Interviewer: What surface of the target does the binder cover?

Designer: An exposed strand edge, the sheet on either side of it and a neighbouring helix, all in the NAC-A/B domain of the nascent polypeptide-associated complex protein from Sulfolobus acidocaldarius. The 87-residue minibinder pairs its first strand with that edge and lays its second helix across the sheet. Every structure and effect on binding here is a computed guess, presumably reasonable, and none is a measurement.

Interviewer: The target sequence is PKQMKDLERMLGLKTEQLNAVKVTIELQDKILVIDNPVVVKMLAQGQEVFSVMGSAREESKQQQK

The starting design is SKKRKRRIKKQIKEVLKLLREVQKKNPDLQFFFIFKIRKRTFLYILKANGNLEIYEDDDESEEAEEDREDAAELFIKAAELLLALAN

This is the structural model for those sequences.
Amino acid sequence: PKQMKDLERMLGLKTEQLNAVKVTIELQDKILVIDNPVVVKMLAQGQEVFSVMGSAREESKQQQK
Amino acid sequence: SKKRKRRIKKQIKEVLKLLREVQKKNPDLQFFFIFKIRKRTFLYILKANGNLEIYEDDDESEEAEEDREDAAELFIKAAELLLALAN
């Protein structure tokens, strides 16, 4: 909203809210899954940040049926 | 520098306090921040219980320390943006 635009101007950044349905983070020993997240990509010259809000659940890296 | 490190540390405490206040209103909410500085990838996770987990390499070089400071500053900026969105 308006606060986001003000911060972009003050910080010299560009942001883009992504219409993501799921974020998956694969760690060495587990997988984190965030369903229906809020995802914002922040772009600064030479640097990218993906910021995610949501609730993660853990999934085993082993296939189980 | 020591002045930069002290400022960053203070600012991190401030944004974490605010993020944790949002979590009190949304008990299952977590925050994830993924950034790449040069060739290093950083992942900051603020767990639902309020604990901050930082995933980074264990390189002890001066370059790695600079990247860690840069990542911390970027985290502060990203957290401030998310706080504006979360109200």
């Amino acid at each position: 909203p308006k606060q986001m635009k003000d911060l972009e101007r003050m910080l010299g950044l560009k942001t883009e809210q992504l219409n993501a349905v799921k974020v998956t983070i694969e760690l060495q020993d587990k997988i984190l899954v965030i369903d229906n997240p809020v995802v914002v990509k922040m772009l600064a010259q030479g640097q990218e940040v993906f910021s995610v809000m949501g609730s993660a659940r853990e999934e085993s890296k082993q296939q189980q049926k | 520098s020591k002045k930069r490190k002290r400022r960053i540390k203070k600012q991190i405490k401030e944004v974490l306090k605010l993020l944790r206040e949002v979590q009190k209103k949304n008990p299952d909410l977590q925050f994830f921040f993924i950034f790449k500085i040069r060739k290093r990838t950083f992942l900051y996770i603020l767990k639902a219980n309020g604990n901050l987990e930082i995933y980074e390499d264990d390189d002890e070089s001066e370059e790695a320390e600079e990247d860690r400071e840069d990542a911390a500053e970027l985290f502060i900026k990203a957290a401030e943006l998310l706080l504006a969105l979360a109200n």

Each variant is made from and compared with the best design so far, the incumbent. Is the L82M variant a poorer binder than the start?

Designer: No, it is predicted to be equivalent. In the binder's second helix, L82 rests on target S51 and M53. The longer methionine also reaches target V40, without evident benefit, so leucine stays.

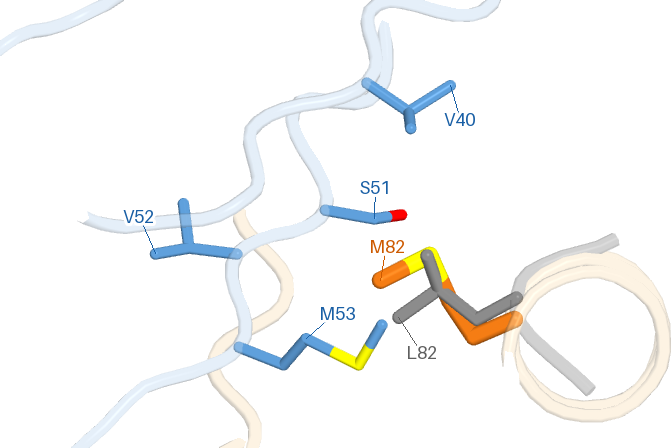
L82M beside target V40, S51 and M53, with the old side chain gray, the new one orange and target residues blue. Throughout, dashed lines are the polar contacts of just the one model drawn; the description keeps to bonds found in a majority of the models.

Interviewer: How do L74N, K77F and L85I alter the way the binder recognises the target?

Designer: Predicted recognition is unchanged. Along the second helix, N74 hydrogen-bonds to target Q47 where leucine packed against it, F77 settles on target M42, which lysine only grazed, and I85 keeps the contact with target M4. The start remains the incumbent.

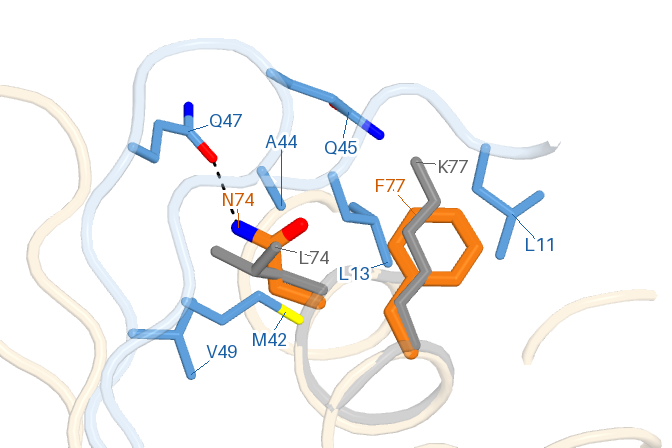
L74N and K77F near target M42, Q47 and V49.

Interviewer: Gain, loss or no change from D28N, F33W and L85Y?

Designer: A predicted gain, and all three carry forward. The binder's loop residue 28 keeps its backbone hydrogen bond to target S55. On the first strand, W33 adds target V49 to its contact with S51, while on the helix Y85 reaches beyond target M4 to Q17 and V40. Larger rings plausibly cover more of the sheet, but no single substitution can take the credit.

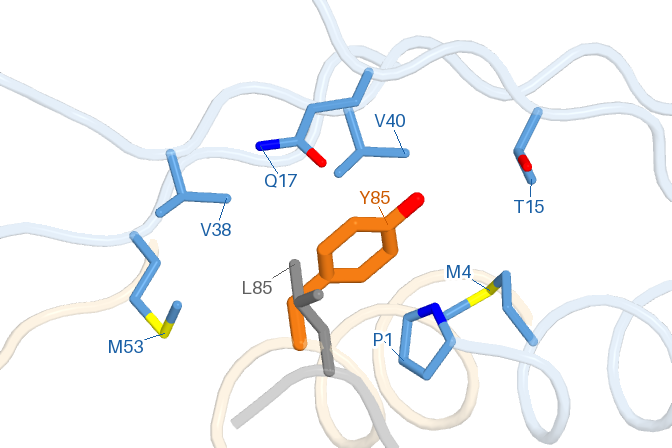
L85Y near target M4, Q17 and V40.

Interviewer: If Q30H, W33E and I34H were made, would binding suffer?

Designer: Yes, predicted binding suffers greatly, and the incumbent stays. Binder strand positions 30 and 34 retain their backbone pairing, but E33 gives up the ring's contact with target V49 while hydrogen-bonding to S51. Binder L74 also loses target M42 and V49. Burying a charge near these greasy residues may be costly, though the histidines could share the blame.

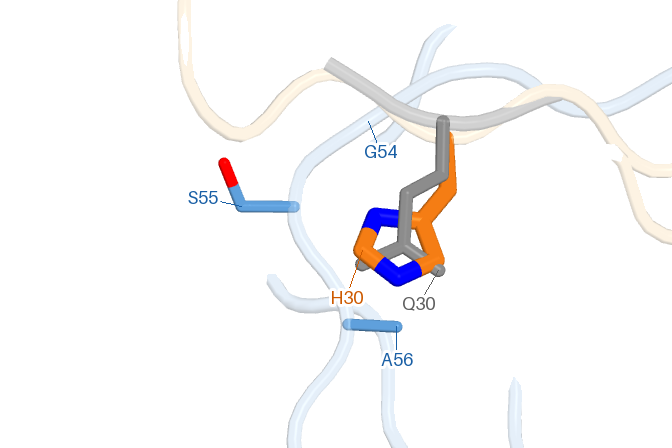
Q30H beside target G54, S55 and A56.

Interviewer: Do W33V, F35W and L74Y hurt binding?

Designer: Yes, they are expected to hurt, so none is kept. The small V33 hardly reaches target V49 and S51, which tryptophan covered. Binder W35 lies on target V49 as phenylalanine did, and Y74 loses target M42 while gaining hydrogen bonds to Q45 and the A44 backbone. Those bonds may not repay the lost packing.

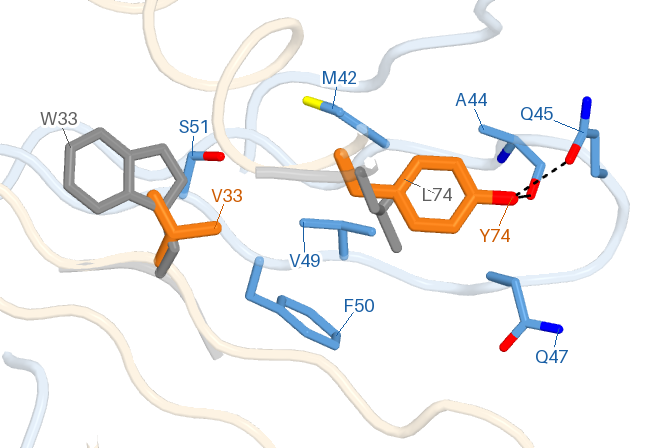
L74Y and W33V near target A44, Q45, V49 and S51.

Interviewer: Does the L81Y variant bind more tightly than the incumbent?

Designer: Yes, more tightly in the prediction, and it takes over. Leucine at this helix position touches target M4, T15 and M42. Tyrosine keeps those, adds L7, E8 and L13, and hydrogen-bonds to T15. This lone substitution suggests that a ring better fills the space between the target's helix and sheet.

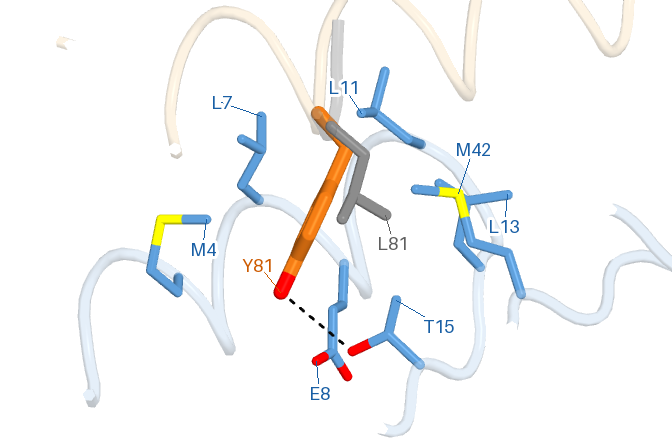
L81Y among target M4, L7, E8, L13, T15 and M42.

Interviewer: Is the W33F variant a poorer binder than the new incumbent?

Designer: No, it is modelled as equivalent, so W33 stays. Phenylalanine holds target S51 but lets go of V49. The smaller ring apparently suffices, which casts doubt on tryptophan as the source of the earlier gain.

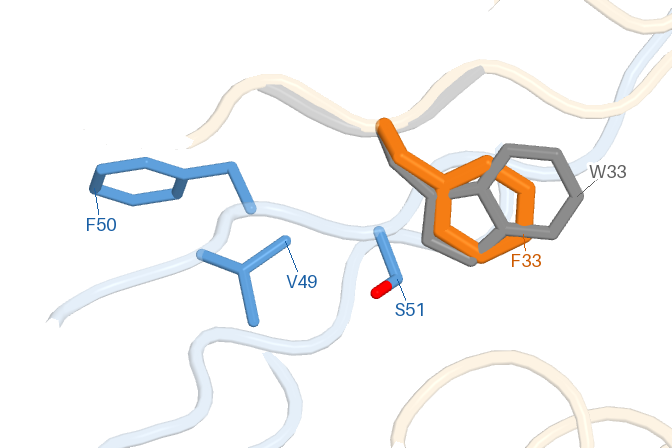
W33F beside target V49, F50 and S51.

Interviewer: How do L29Y, I34H and A78L alter recognition?

Designer: Predicted recognition worsens sharply, and they are dropped. In the binder's loop, Y29 trades target M53 for S55. On the helix, L78 extends from target M42 to L13 and V49. On the strand, H34 loses both the backbone hydrogen bond and the packing that isoleucine had with target F50, and binder F32 loses target I25 and I34. Histidine may suit this greasy face poorly, or the bulkier L78 may pry the strands apart. Both large losses include I34H, but never alone.

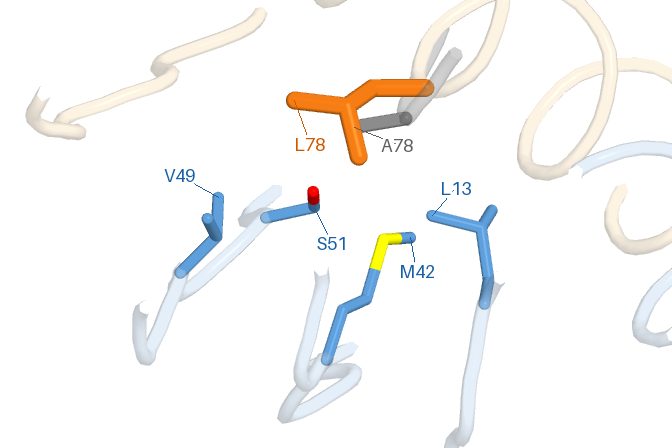
A78L near target L13, M42 and V49.

Interviewer: Gain, loss or no change from N28T, K36Q and D70Y?

Designer: No change is predicted, and the incumbent holds. Binder T28 adds a hydrogen bond to target S55, and Y70 engages target Q45 and Q47, where aspartate made little contact. However, Q36 loses the strand's backbone bond to target E48, so the effects may cancel.

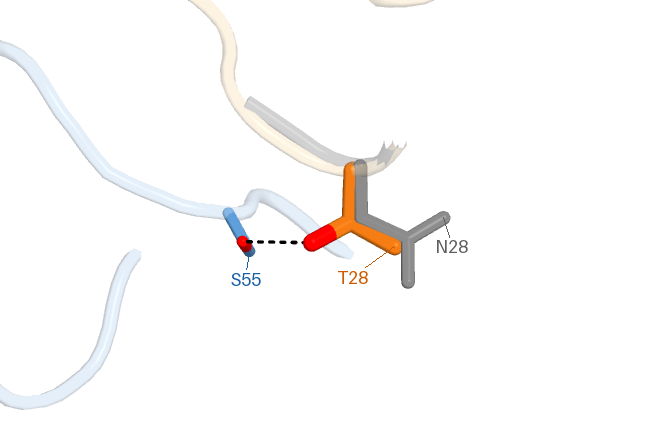
N28T beside target S55.

Interviewer: Would binding suffer with I34V, F35Y and A86W?

Designer: Yes, computed binding suffers, so they are set aside. The shorter V34 keeps its backbone bond to target F50 but no longer packs against it. Binder Y35 and W86 touch target V49 and M53 respectively, as their predecessors did, while binder Y85 loses target Q17. Either lost contact could matter.

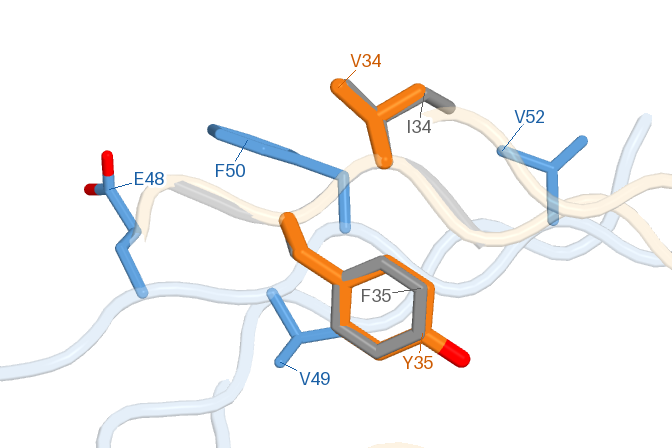
I34V and F35Y beside target V49 and F50.

Interviewer: Do F35I, Y81F and Y85M hurt binding?

Designer: No, predicted binding is essentially unchanged, and the incumbent remains. Binder I35 still covers target V49, and M85 exchanges tyrosine's contacts with target M4, Q17, V38 and M53 for V40. Binder F81 keeps the ring's packing without the hydrogen bond to target T15, suggesting that the ring matters more than its hydroxyl.

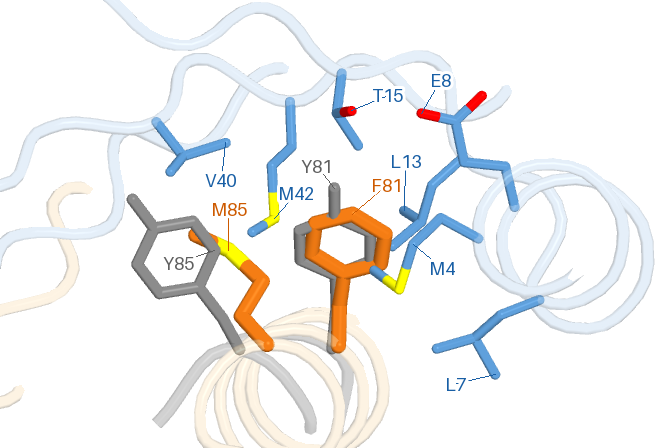
Y81F and Y85M near target M4, T15, V40 and M42.

Interviewer: Does the variant with N28Q, F32V and D70P bind more tightly?

Designer: No, about as tightly by prediction, so it is not adopted. Binder Q28 loses the backbone bond to target S55, and P70, like aspartate, hardly engages the target. Binder V32 keeps its strand pairing and target I25 but sheds packing on target I34, V52 and A56. The contacts do not readily explain this tolerance, though a new salt bridge from binder K47 to target E58 might compensate.

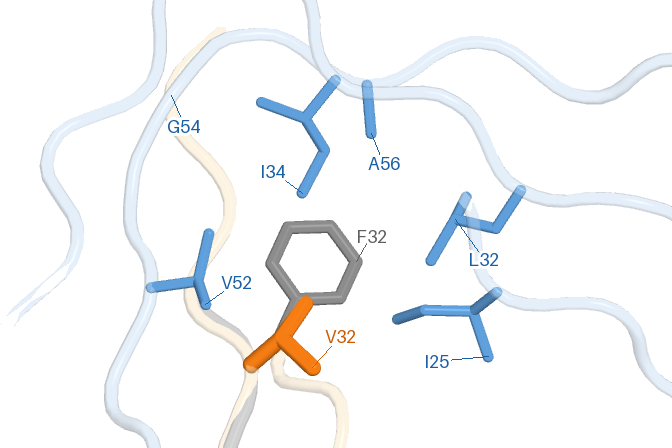
F32V near target I25, I34, V52 and A56.

Interviewer: Is the variant with Q30E, W33F and E80L a poorer binder?

Designer: No, it is predicted to be slightly better, and becomes the incumbent. Binder E30 keeps its pairing with target G54 and adds a hydrogen bond to the A56 backbone. Binder F33 again releases target V49. On the helix, L80 meets target L11 as glutamate did, perhaps as a better hydrophobic match. Since W33F alone is neutral, the small advantage probably involves one or both of the others.

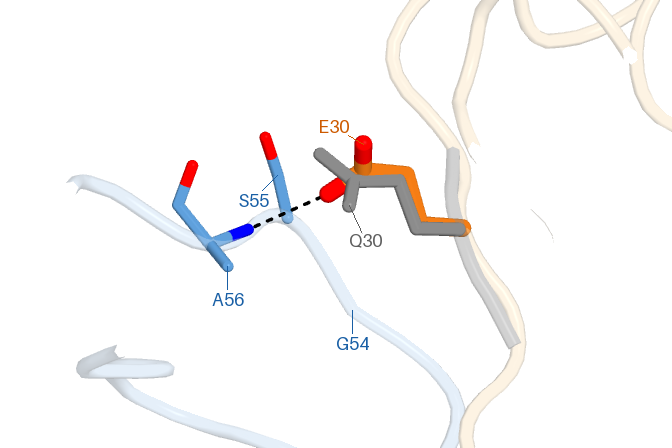
Q30E beside target G54, S55 and A56.

Interviewer: How does A86F alter recognition?

Designer: Modelled recognition is unchanged, so alanine stays. Near the end of the binder's helix, phenylalanine rests on target M53, which alanine only brushes. Meanwhile binder K77 loses packing on target L11, and binder Y85 on target Q17, possibly offsetting it.

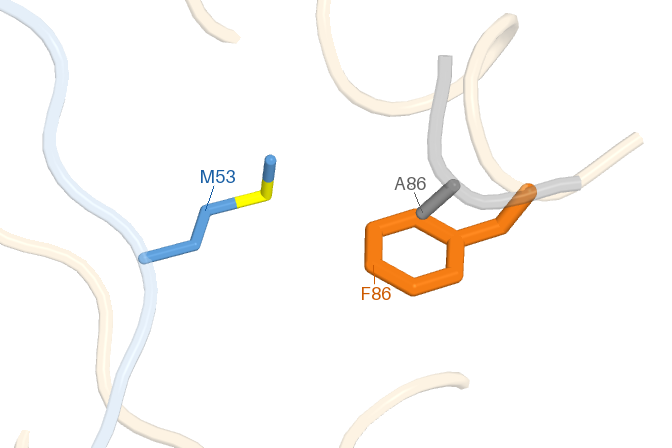
A86F beside target M53.

Interviewer: Which design is best overall?

Designer: The one carrying D28N, Q30E, E80L, L81Y and L85Y, with position 33 back at phenylalanine. It is predicted to bind far better than the start, with a confidently modelled interface. Its sequence is SKKRKRRIKKQIKEVLKLLREVQKKNPNLEFFFIFKIRKRTFLYILKANGNLEIYEDDDESEEAEEDREDAAELFIKAALYLLAYAN

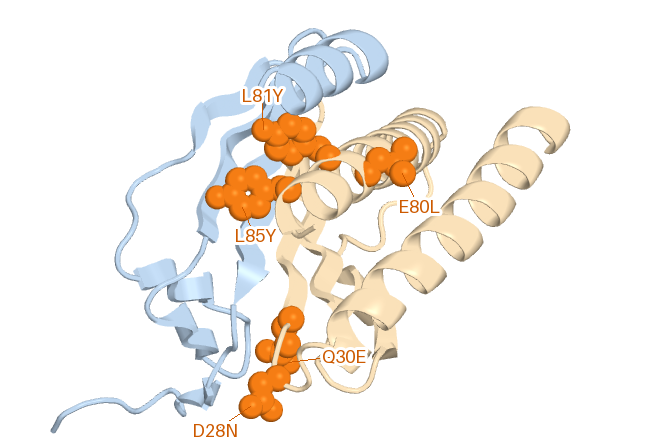
The whole final complex, with the target pale blue, the binder pale orange and side chains that differ from the start as orange spheres.

Interviewer: What does this target want from a binder?

Designer: The predictions favor a strand whose positions 30, 32, 34 and 36 pair with the backbone of target G54, V52, F50 and E48. They favor an aromatic ring at binder 33 over target S51 and isoleucine at binder 34 against target F50, while binder 32 and 35 seem to tolerate smaller hydrophobic residues.

On the binder's helix, the clearest preference is an aromatic ring at 81, between the target's helix and sheet. Tyrosine at 85 and leucine at 80, like glutamate at strand position 30, have support only in combination. Extra reach at 82 or 86 brings no predicted benefit. Glutamate or valine at 33 and histidine or valine at 34 look best avoided, although each is judged alongside other substitutions.